The target was translation initiation factor 1A.

Target sequence: MPEEEPIRVRLPEGKQVLGIVEELLGASRFRVSCKDGHTRICRIPGKFRKRANISVGDIVLVEPWDVESEEKGDILWIYTKTHANWLRQKGYI

Starting nanobody, numbered sequentially along the chain: DVQLVESGGGLVQPGGSLRLSCAASESISGISALAWYRQGPGEQRELVAVIFRKGATTYADSVKGRFTISRDNAKNMVYLLMSNLRPEDTAVYYCNRLGLEPWGQGTQVTVSS

Predicted structure:
Amino acid sequence: MPEEEPIRVRLPEGKQVLGIVEELLGASRFRVSCKDGHTRICRIPGKFRKRANISVGDIVLVEPWDVESEEKGDILWIYTKTHANWLRQKGYI
Amino acid sequence: DVQLVESGGGLVQPGGSLRLSCAASESISGISALAWYRQGPGEQRELVAVIFRKGATTYADSVKGRFTISRDNAKNMVYLLMSNLRPEDTAVYYCNRLGLEPWGQGTQVTVSS
Repeated sequence: MPEEEPIRVRLPEGKQVLGIVEELLGASRFRVSCKDGHTRICRIPGKFRKRANISVGDIVLVEPWDVESEEKGDILWIYTKTHANWLRQKGYI
Repeated sequence: DVQLVESGGGLVQPGGSLRLSCAASESISGISALAWYRQGPGEQRELVAVIFRKGATTYADSVKGRFTISRDNAKNMVYLLMSNLRPEDTAVYYCNRLGLEPWGQGTQVTVSS
């Protein structure tokens, strides 16, 4: 069988959670449906904002805030189409 | 792997309604998002509507207010209710997990007077 070597796909660590972008809210804010069952309003960090091209349906890695952790988070990573397909195929999201 | 099979397409007059169905071969209750796409003649496939596990929905601007996506986890079905159809809605419609290959055969919707 071909090896199941993971392509280098960043996975959640600690409190991080995968999510799917539901809605673009403007001003670098997004509503994200997270794997843990919470829907969060997430920010994209300034560095990613410059290069971000986020659409509804994109898979993102979310770190919930320490305060309002069920309602708010930061987007830490935006997966490519290829990596998002891998995550879906493997059942992570 | 989950297989998704589209049905319910047909010929309909402008202003008419049609409901598309998508039957899944396995439980969809754990699937985070399911979507309808469409591809018109000579066009690229485009996202039409998404429904998330908790019931939230999003729509392409061109179909907002006219189309409704729904899911029935107990029957392993996804639906697209299309109302006030226009000739520009003519396309092959696909049910899919947000771009995951392979794509199904789709179901043809033709809106013509």

All structures and binding effects described here were predicted by computation, not measured.

## Mutant 1: F52D

When the binder underwent F52D in CDR2, its complex with the target was predicted to form less readily. The swap traded an aromatic ring for a short, negatively charged side chain. Neither design could be placed reliably on the target, so contacts could not explain the decline. The starting nanobody remained the parent, the best design so far and the basis for the next mutant.

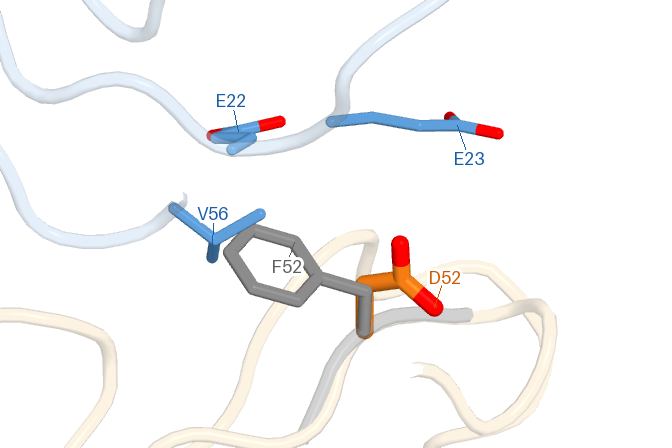
F52D near target Glu22, Glu23 and Val56, with the old binder laid onto the new pose, the old side chain in gray, the new one in orange and target residues in blue. Throughout, dashed lines are the polar contacts of just the one model drawn; a bond that most other predictions lack is treated as absent in the text.

## Mutant 2: S32Y, V50M, L98F

Edited by S32Y, V50M and L98F, the binder was expected to bind less strongly. Each CDR received a larger side chain, but the binding mode stayed uncertain and no single swap could be blamed. None was kept.

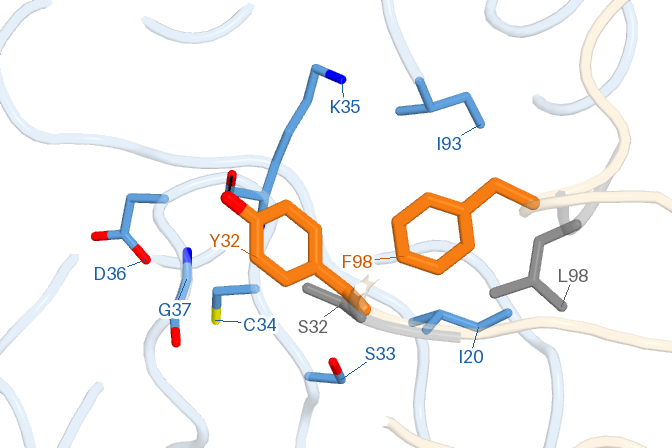
L98F and S32Y near target Ile20, Ser33, Cys34 and Ile93, with the old binder laid onto the new pose.

## Mutant 3: S32F

With S32F in place, the target was engaged about as well as by the parent in the model. An aromatic ring in place of this small CDR1 serine left the binder's placement unresolved, and the parent stayed unchanged.

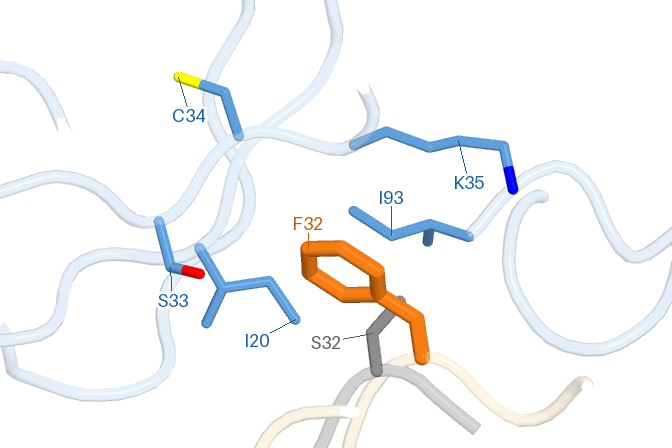
S32F with target Ile20, Ser33, Cys34, Lys35 and Ile93.

## Mutant 4: S32N, T58N

For S32N with T58N, the computed binding outlook was positive, and a credible binding mode emerged. In CDR1, Asn32 rested against target Ile20 and hydrogen-bonded to both the backbone and side chain of target Ser33. In CDR2, Asn58 hydrogen-bonded to the backbone of target Glu22 and lay against target Val56.

An asparagine amide can both donate and accept hydrogen bonds, which may have suited these exposed polar groups. The swaps arrived together, so their shares of the gain were unknown. This mutant became the parent.

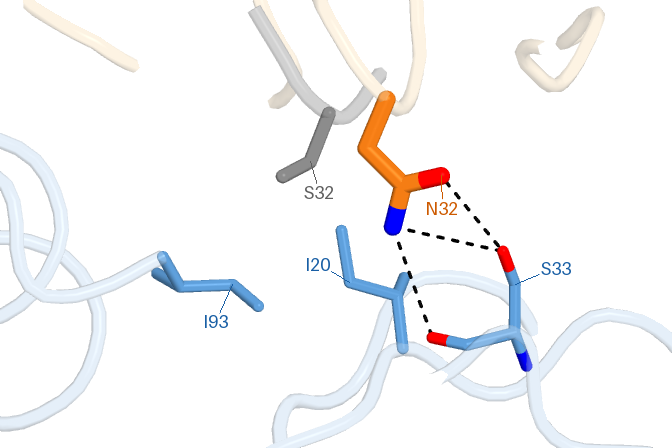
S32N with target Ile20, Ser33 and Ile93.

## Mutant 5: F52R

With F52R, the binder was expected to bind far less tightly. The parent's Phe52 lay across target Ile20, Val21 and Glu22, whereas the mutant had no dependable placement. Arginine might seem a natural partner for that glutamate, but a flexible, charged chain was probably a poor substitute for a ring on a largely nonpolar patch. Phe52 stayed.

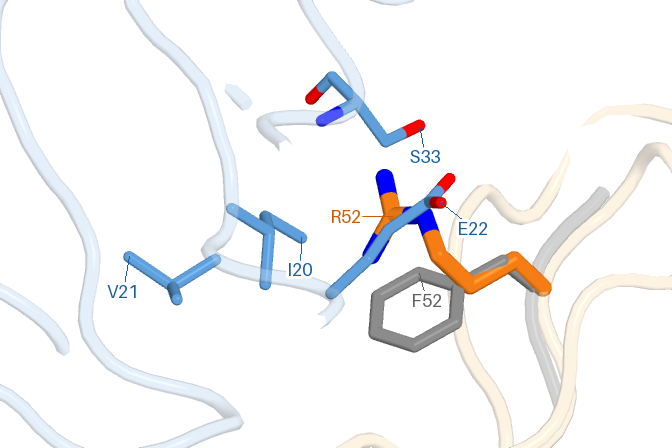
F52R laid onto the parent's pose, with target Ile20, Val21, Glu22 and Ser33.

## Mutant 6: F52N, A56F, G99S

Checked in silico, F52N with A56F and G99S looked like a major downgrade, and the binding mode became uncertain. In the parent, Ala56 in CDR2 only grazed target Glu22, and Gly99 in CDR3 only brushed target Asn85 and Arg88. Losing the binder's Phe52 packing was a plausible cause, although the other swaps could have contributed. All were discarded.

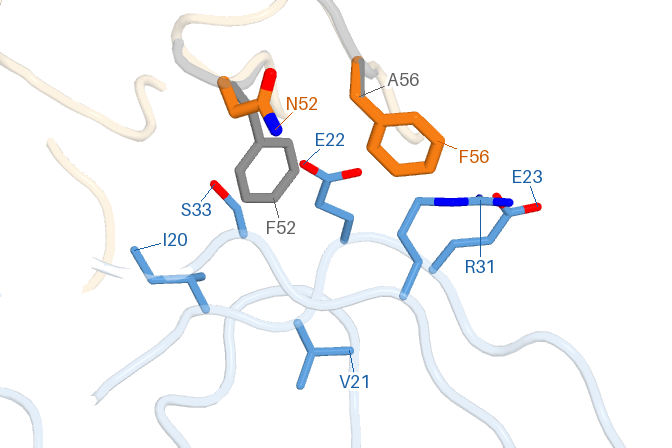
F52N and A56F laid onto the parent's pose, with target Ile20, Val21, Glu22, Glu23 and Arg31.

## Mutant 7: A33V, A56H

After A33V and A56H, the complex was predicted to form less readily. The binder's Ala33 in CDR1 had lightly touched target Ile20, as its Ala56 had target Glu22. With both enlarged, the binder no longer settled convincingly. Such faint contacts did not reveal which swap was responsible, and neither was kept.

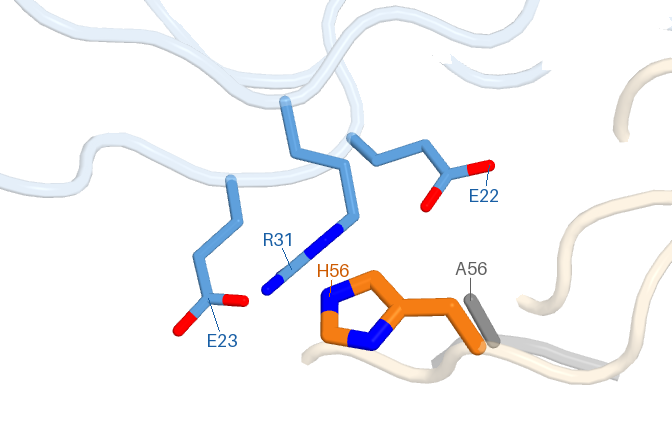
A56H with target Glu22, Glu23 and Arg31.

## Mutant 8: L100Y

Edited by L100Y in CDR3, the binder was predicted to bind about as strongly as before. Leu100 had skimmed target Arg88 and Gln89. Tyr100 leaned on that arginine and hydrogen-bonded to the backbone of target Ile93. The closer contacts brought no clear overall gain, so the parent kept its leucine.

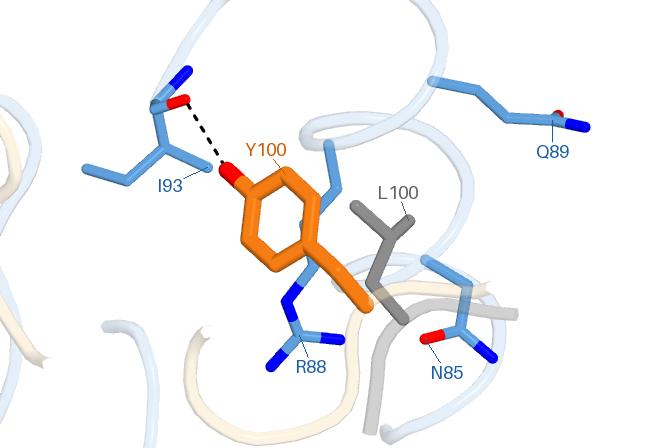
L100Y with target Asn85, Arg88, Gln89 and Ile93.

## Mutant 9: K54S

With K54S in place, the modelled binder engaged the target far better than the parent did. Lys54 in CDR2 had hydrogen-bonded to the backbone of target Gly37, while Ser54 bonded to target Glu22 instead. Elsewhere, binder Asn32 gained a hydrogen bond to the backbone of target Cys34, and binder Asn58 lost its bond to the backbone of target Glu22.

A hydroxyl is a good donor to a carboxylate, and serine has less flexibility to give up on binding than lysine, which may have helped the loop settle. This mutant became the parent.

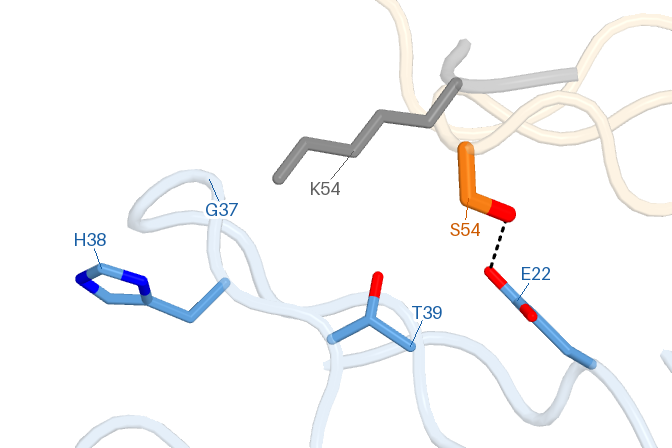
K54S with target Glu22, Gly37, His38 and Thr39.

## Mutant 10: L100Y

For L100Y on the new parent, the predicted binding outlook was negative. Here Leu100 already sat against target Arg88 and Gln89. Tyr100 kept the arginine contact and again bonded to the backbone of target Ile93, but gave up the packing on target Gln89, while binder Asn32 lost its packing on target Ile20. The once neutral swap apparently cost more when it replaced a better seated leucine, and it was dropped.

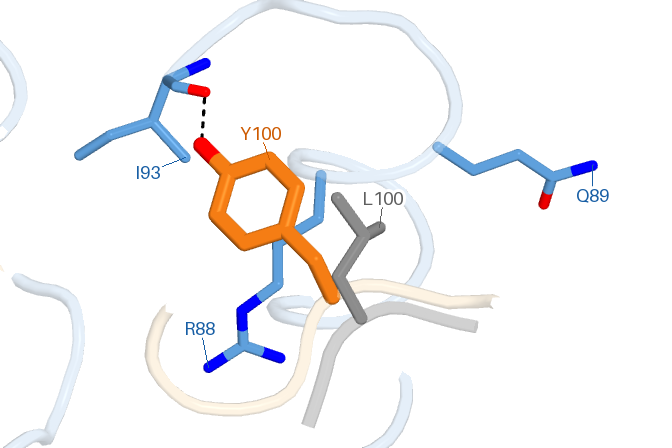
L100Y with target Arg88, Gln89 and Ile93.

## Mutant 11: S29A, L100Y, E101T

With S29A, L100Y and E101T, the binder was expected to bind less tightly. Position 29 in CDR1 made no lasting contact either way. Tyr100 lay against target Arg88, without leucine's packing on target Gln89 or a bond to target Ile93. The backbone of binder Glu101 had hydrogen-bonded to target Gln89, which Thr101 merely brushed, and binder Leu98 stopped packing against target Ile20. A looser CDR3 probably explained the decline, and the parent was retained.

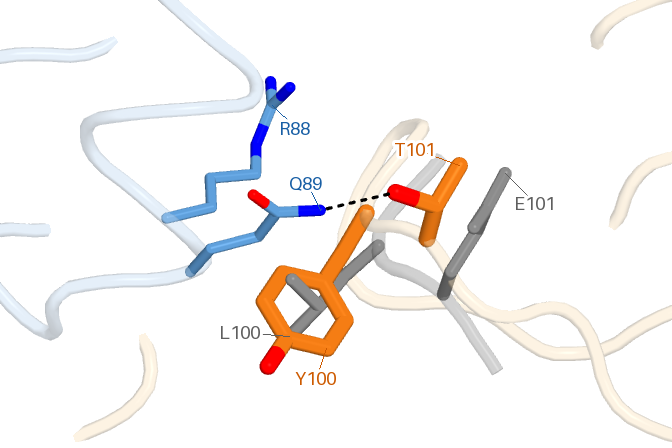
L100Y and E101T with target Arg88 and Gln89.

## Mutant 12: A56T, G99N, L100Y

Checked in silico, A56T with G99N and L100Y looked like an upgrade. Where binder Ala56 had hardly reached target Glu22, Thr56 both hydrogen-bonded to it and packed against it. G99N shifted a faint contact from target Asn85 to target Arg88. Tyr100 again rested on that arginine and bonded to the backbone of target Ile93, while binder Asn32 and Leu98 lost their packing on target Ile20.

Since L100Y alone had hurt this parent, the gain seemed to need at least one of its companions. Thr56 was a plausible contributor, but A56T was not tested alone. All three swaps were carried into the new parent.

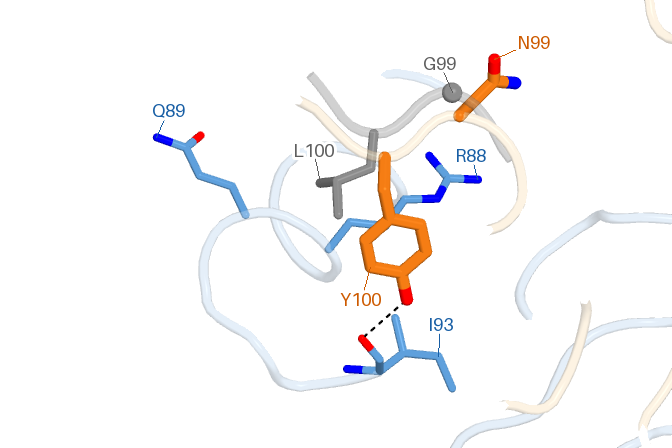
L100Y and G99N with target Arg88, Gln89 and Ile93.

## Mutant 13: R53L, L98Q

When the binder underwent R53L and L98Q, the complex was predicted to form far less readily, and its geometry became unreliable. Binder Arg53 in CDR2 had only grazed target Ser33 and Gly37, while the backbone of binder Leu98 had hydrogen-bonded to target Arg88. Glutamine offers the same backbone groups, so these contacts did not readily explain so large a loss. Neither swap was kept.

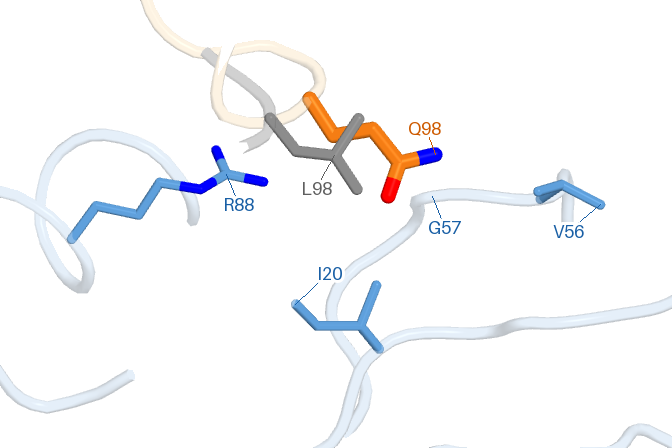
L98Q with target Ile20, Val56, Gly57 and Arg88.

## Mutant 14: N58T, E101T

Edited by N58T and E101T, the binder was expected to bind about as strongly as the parent. Asn58 had rested on target Val56, whereas the restored threonine just reached target Glu22. Binder position 101 had no stable contact before or after, and the backbone bond from binder Leu98 to target Arg88 disappeared. That bond and the Asn58 contact thus seemed dispensable here. The parent stayed.

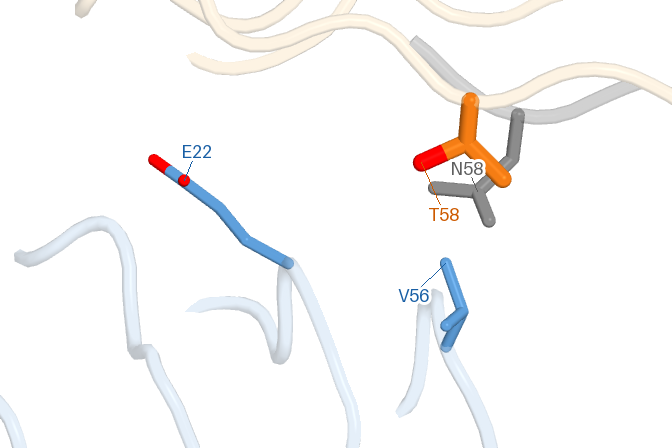
N58T with target Glu22 and Val56.

## Mutant 15: F52H, N58L

With F52H and N58L in place, predicted engagement of the target was far worse than with the parent. Binder Phe52 had covered target Ile20, Val21, Glu22 and Val56, with binder Asn58 also against that valine. The mutant could not be positioned with confidence and was discarded. Since position 58 had just tolerated a change, suspicion fell on histidine's smaller, more polar ring, though the leucine could not be cleared.

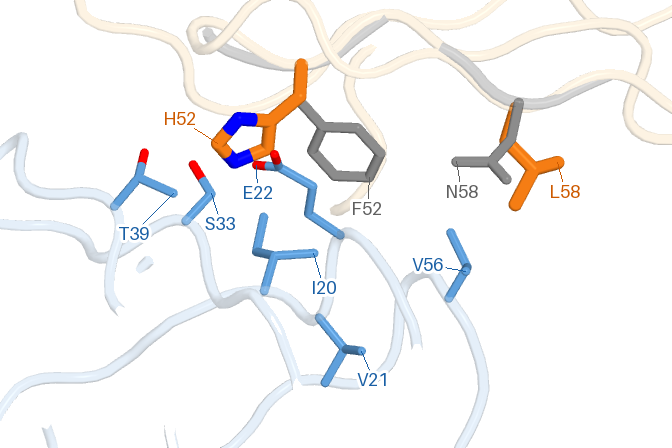
F52H and N58L laid onto the parent's pose, with target Ile20, Val21, Glu22 and Val56.

## Mutant 16: S29A

For S29A alone, the computed binding outlook was neutral. Neither serine nor alanine at this CDR1 position held a contact with the target, so removing the hydroxyl presumably left the interface with nothing to gain or lose. The parent kept Ser29.

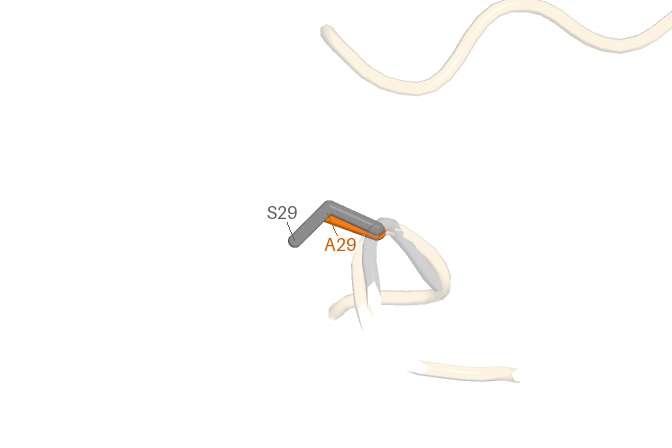
S29A, with no target residue close enough to be drawn.

## Mutant 17: S54I, L98P

With S54I and L98P, the binder was expected to bind far less tightly, and no trustworthy arrangement remained. Isoleucine lacked the hydroxyl through which binder Ser54 had bonded to target Glu22. Proline restricts the backbone and has no amide hydrogen, so it may have distorted CDR3 where Leu98 had bonded to target Arg88. Either swap could have done the damage, and both were dropped.

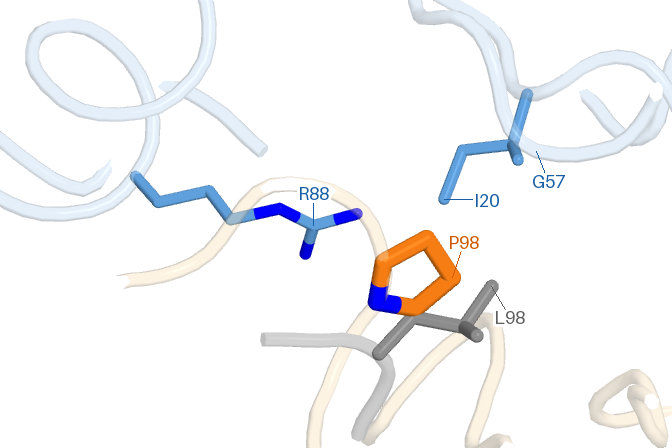
L98P with target Ile20, Gly57 and Arg88.

## Mutant 18: T56S

Checked in silico, T56S looked like a large downgrade. Binder Ser56 kept the hydrogen bond to target Glu22 but lost threonine's packing against it. Binder Phe52 also lost its packing on target Val56, although binder Asn32 regained its own on target Ile20. Threonine differs from serine by just a methyl group, which suggested that this small nonpolar piece helped seat CDR2 in a way the hydrogen bond alone could not. Thr56 stayed.

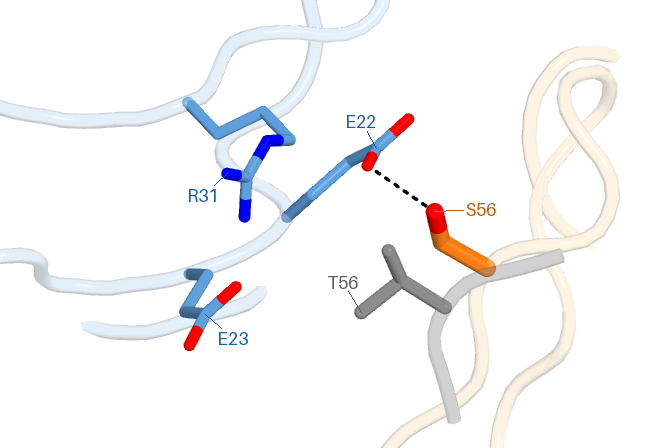
T56S with target Glu22, Glu23 and Arg31.

## The final design and what the target favored

The best design was mutant 12, which carried S32N, K54S, A56T, T58N, G99N and L100Y. It was predicted to bind far better than the starting nanobody, with moderate confidence in its modelled interface.

Final sequence: DVQLVESGGGLVQPGGSLRLSCAASESISGINALAWYRQGPGEQRELVAVIFRSGTTNYADSVKGRFTISRDNAKNMVYLLMSNLRPEDTAVYYCNRLNYEPWGQGTQVTVSS

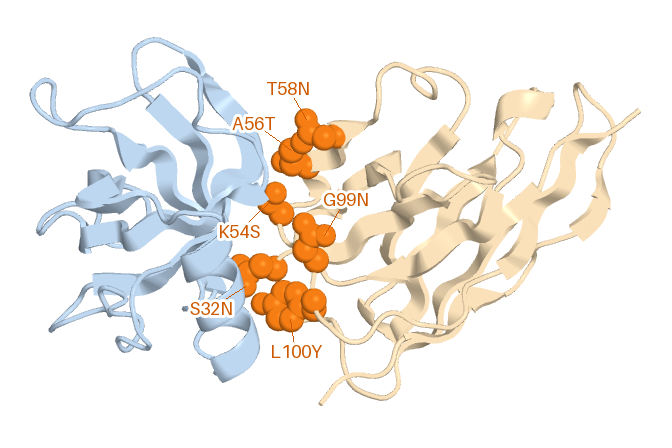
The whole final complex, with the target in pale blue, the binder in pale orange and side chains that differ from the start as orange spheres.

Above all, the predictions favored a CDR2 fitted around target Glu22 and its nonpolar neighbors. On the binder, that meant phenylalanine at 52 to cover target Ile20, Val21, Glu22 and Val56, a small hydroxyl side chain at 54 to bond to the glutamate, and threonine at 56 to supply both a hydrogen bond and packing.

In CDR1, they favored the amide of Asn32, bonded to target Ser33 and Cys34, although its benefit was never isolated. In CDR3, Leu98 and Tyr100 met target Arg88, and the tyrosine also reached target Ile93, but it featured in a gain only alongside Thr56 and Asn99. Alanine at binder position 29 was tolerated, as was the pair of threonines at 58 and 101.

The predictions argued against charged or polar replacements for binder Phe52 and against trimming Thr56 to serine. Combinations that replaced binder Leu98, put isoleucine at 54 or placed a ring at 56 also fared poorly and were best avoided, though the blame within each remained uncertain.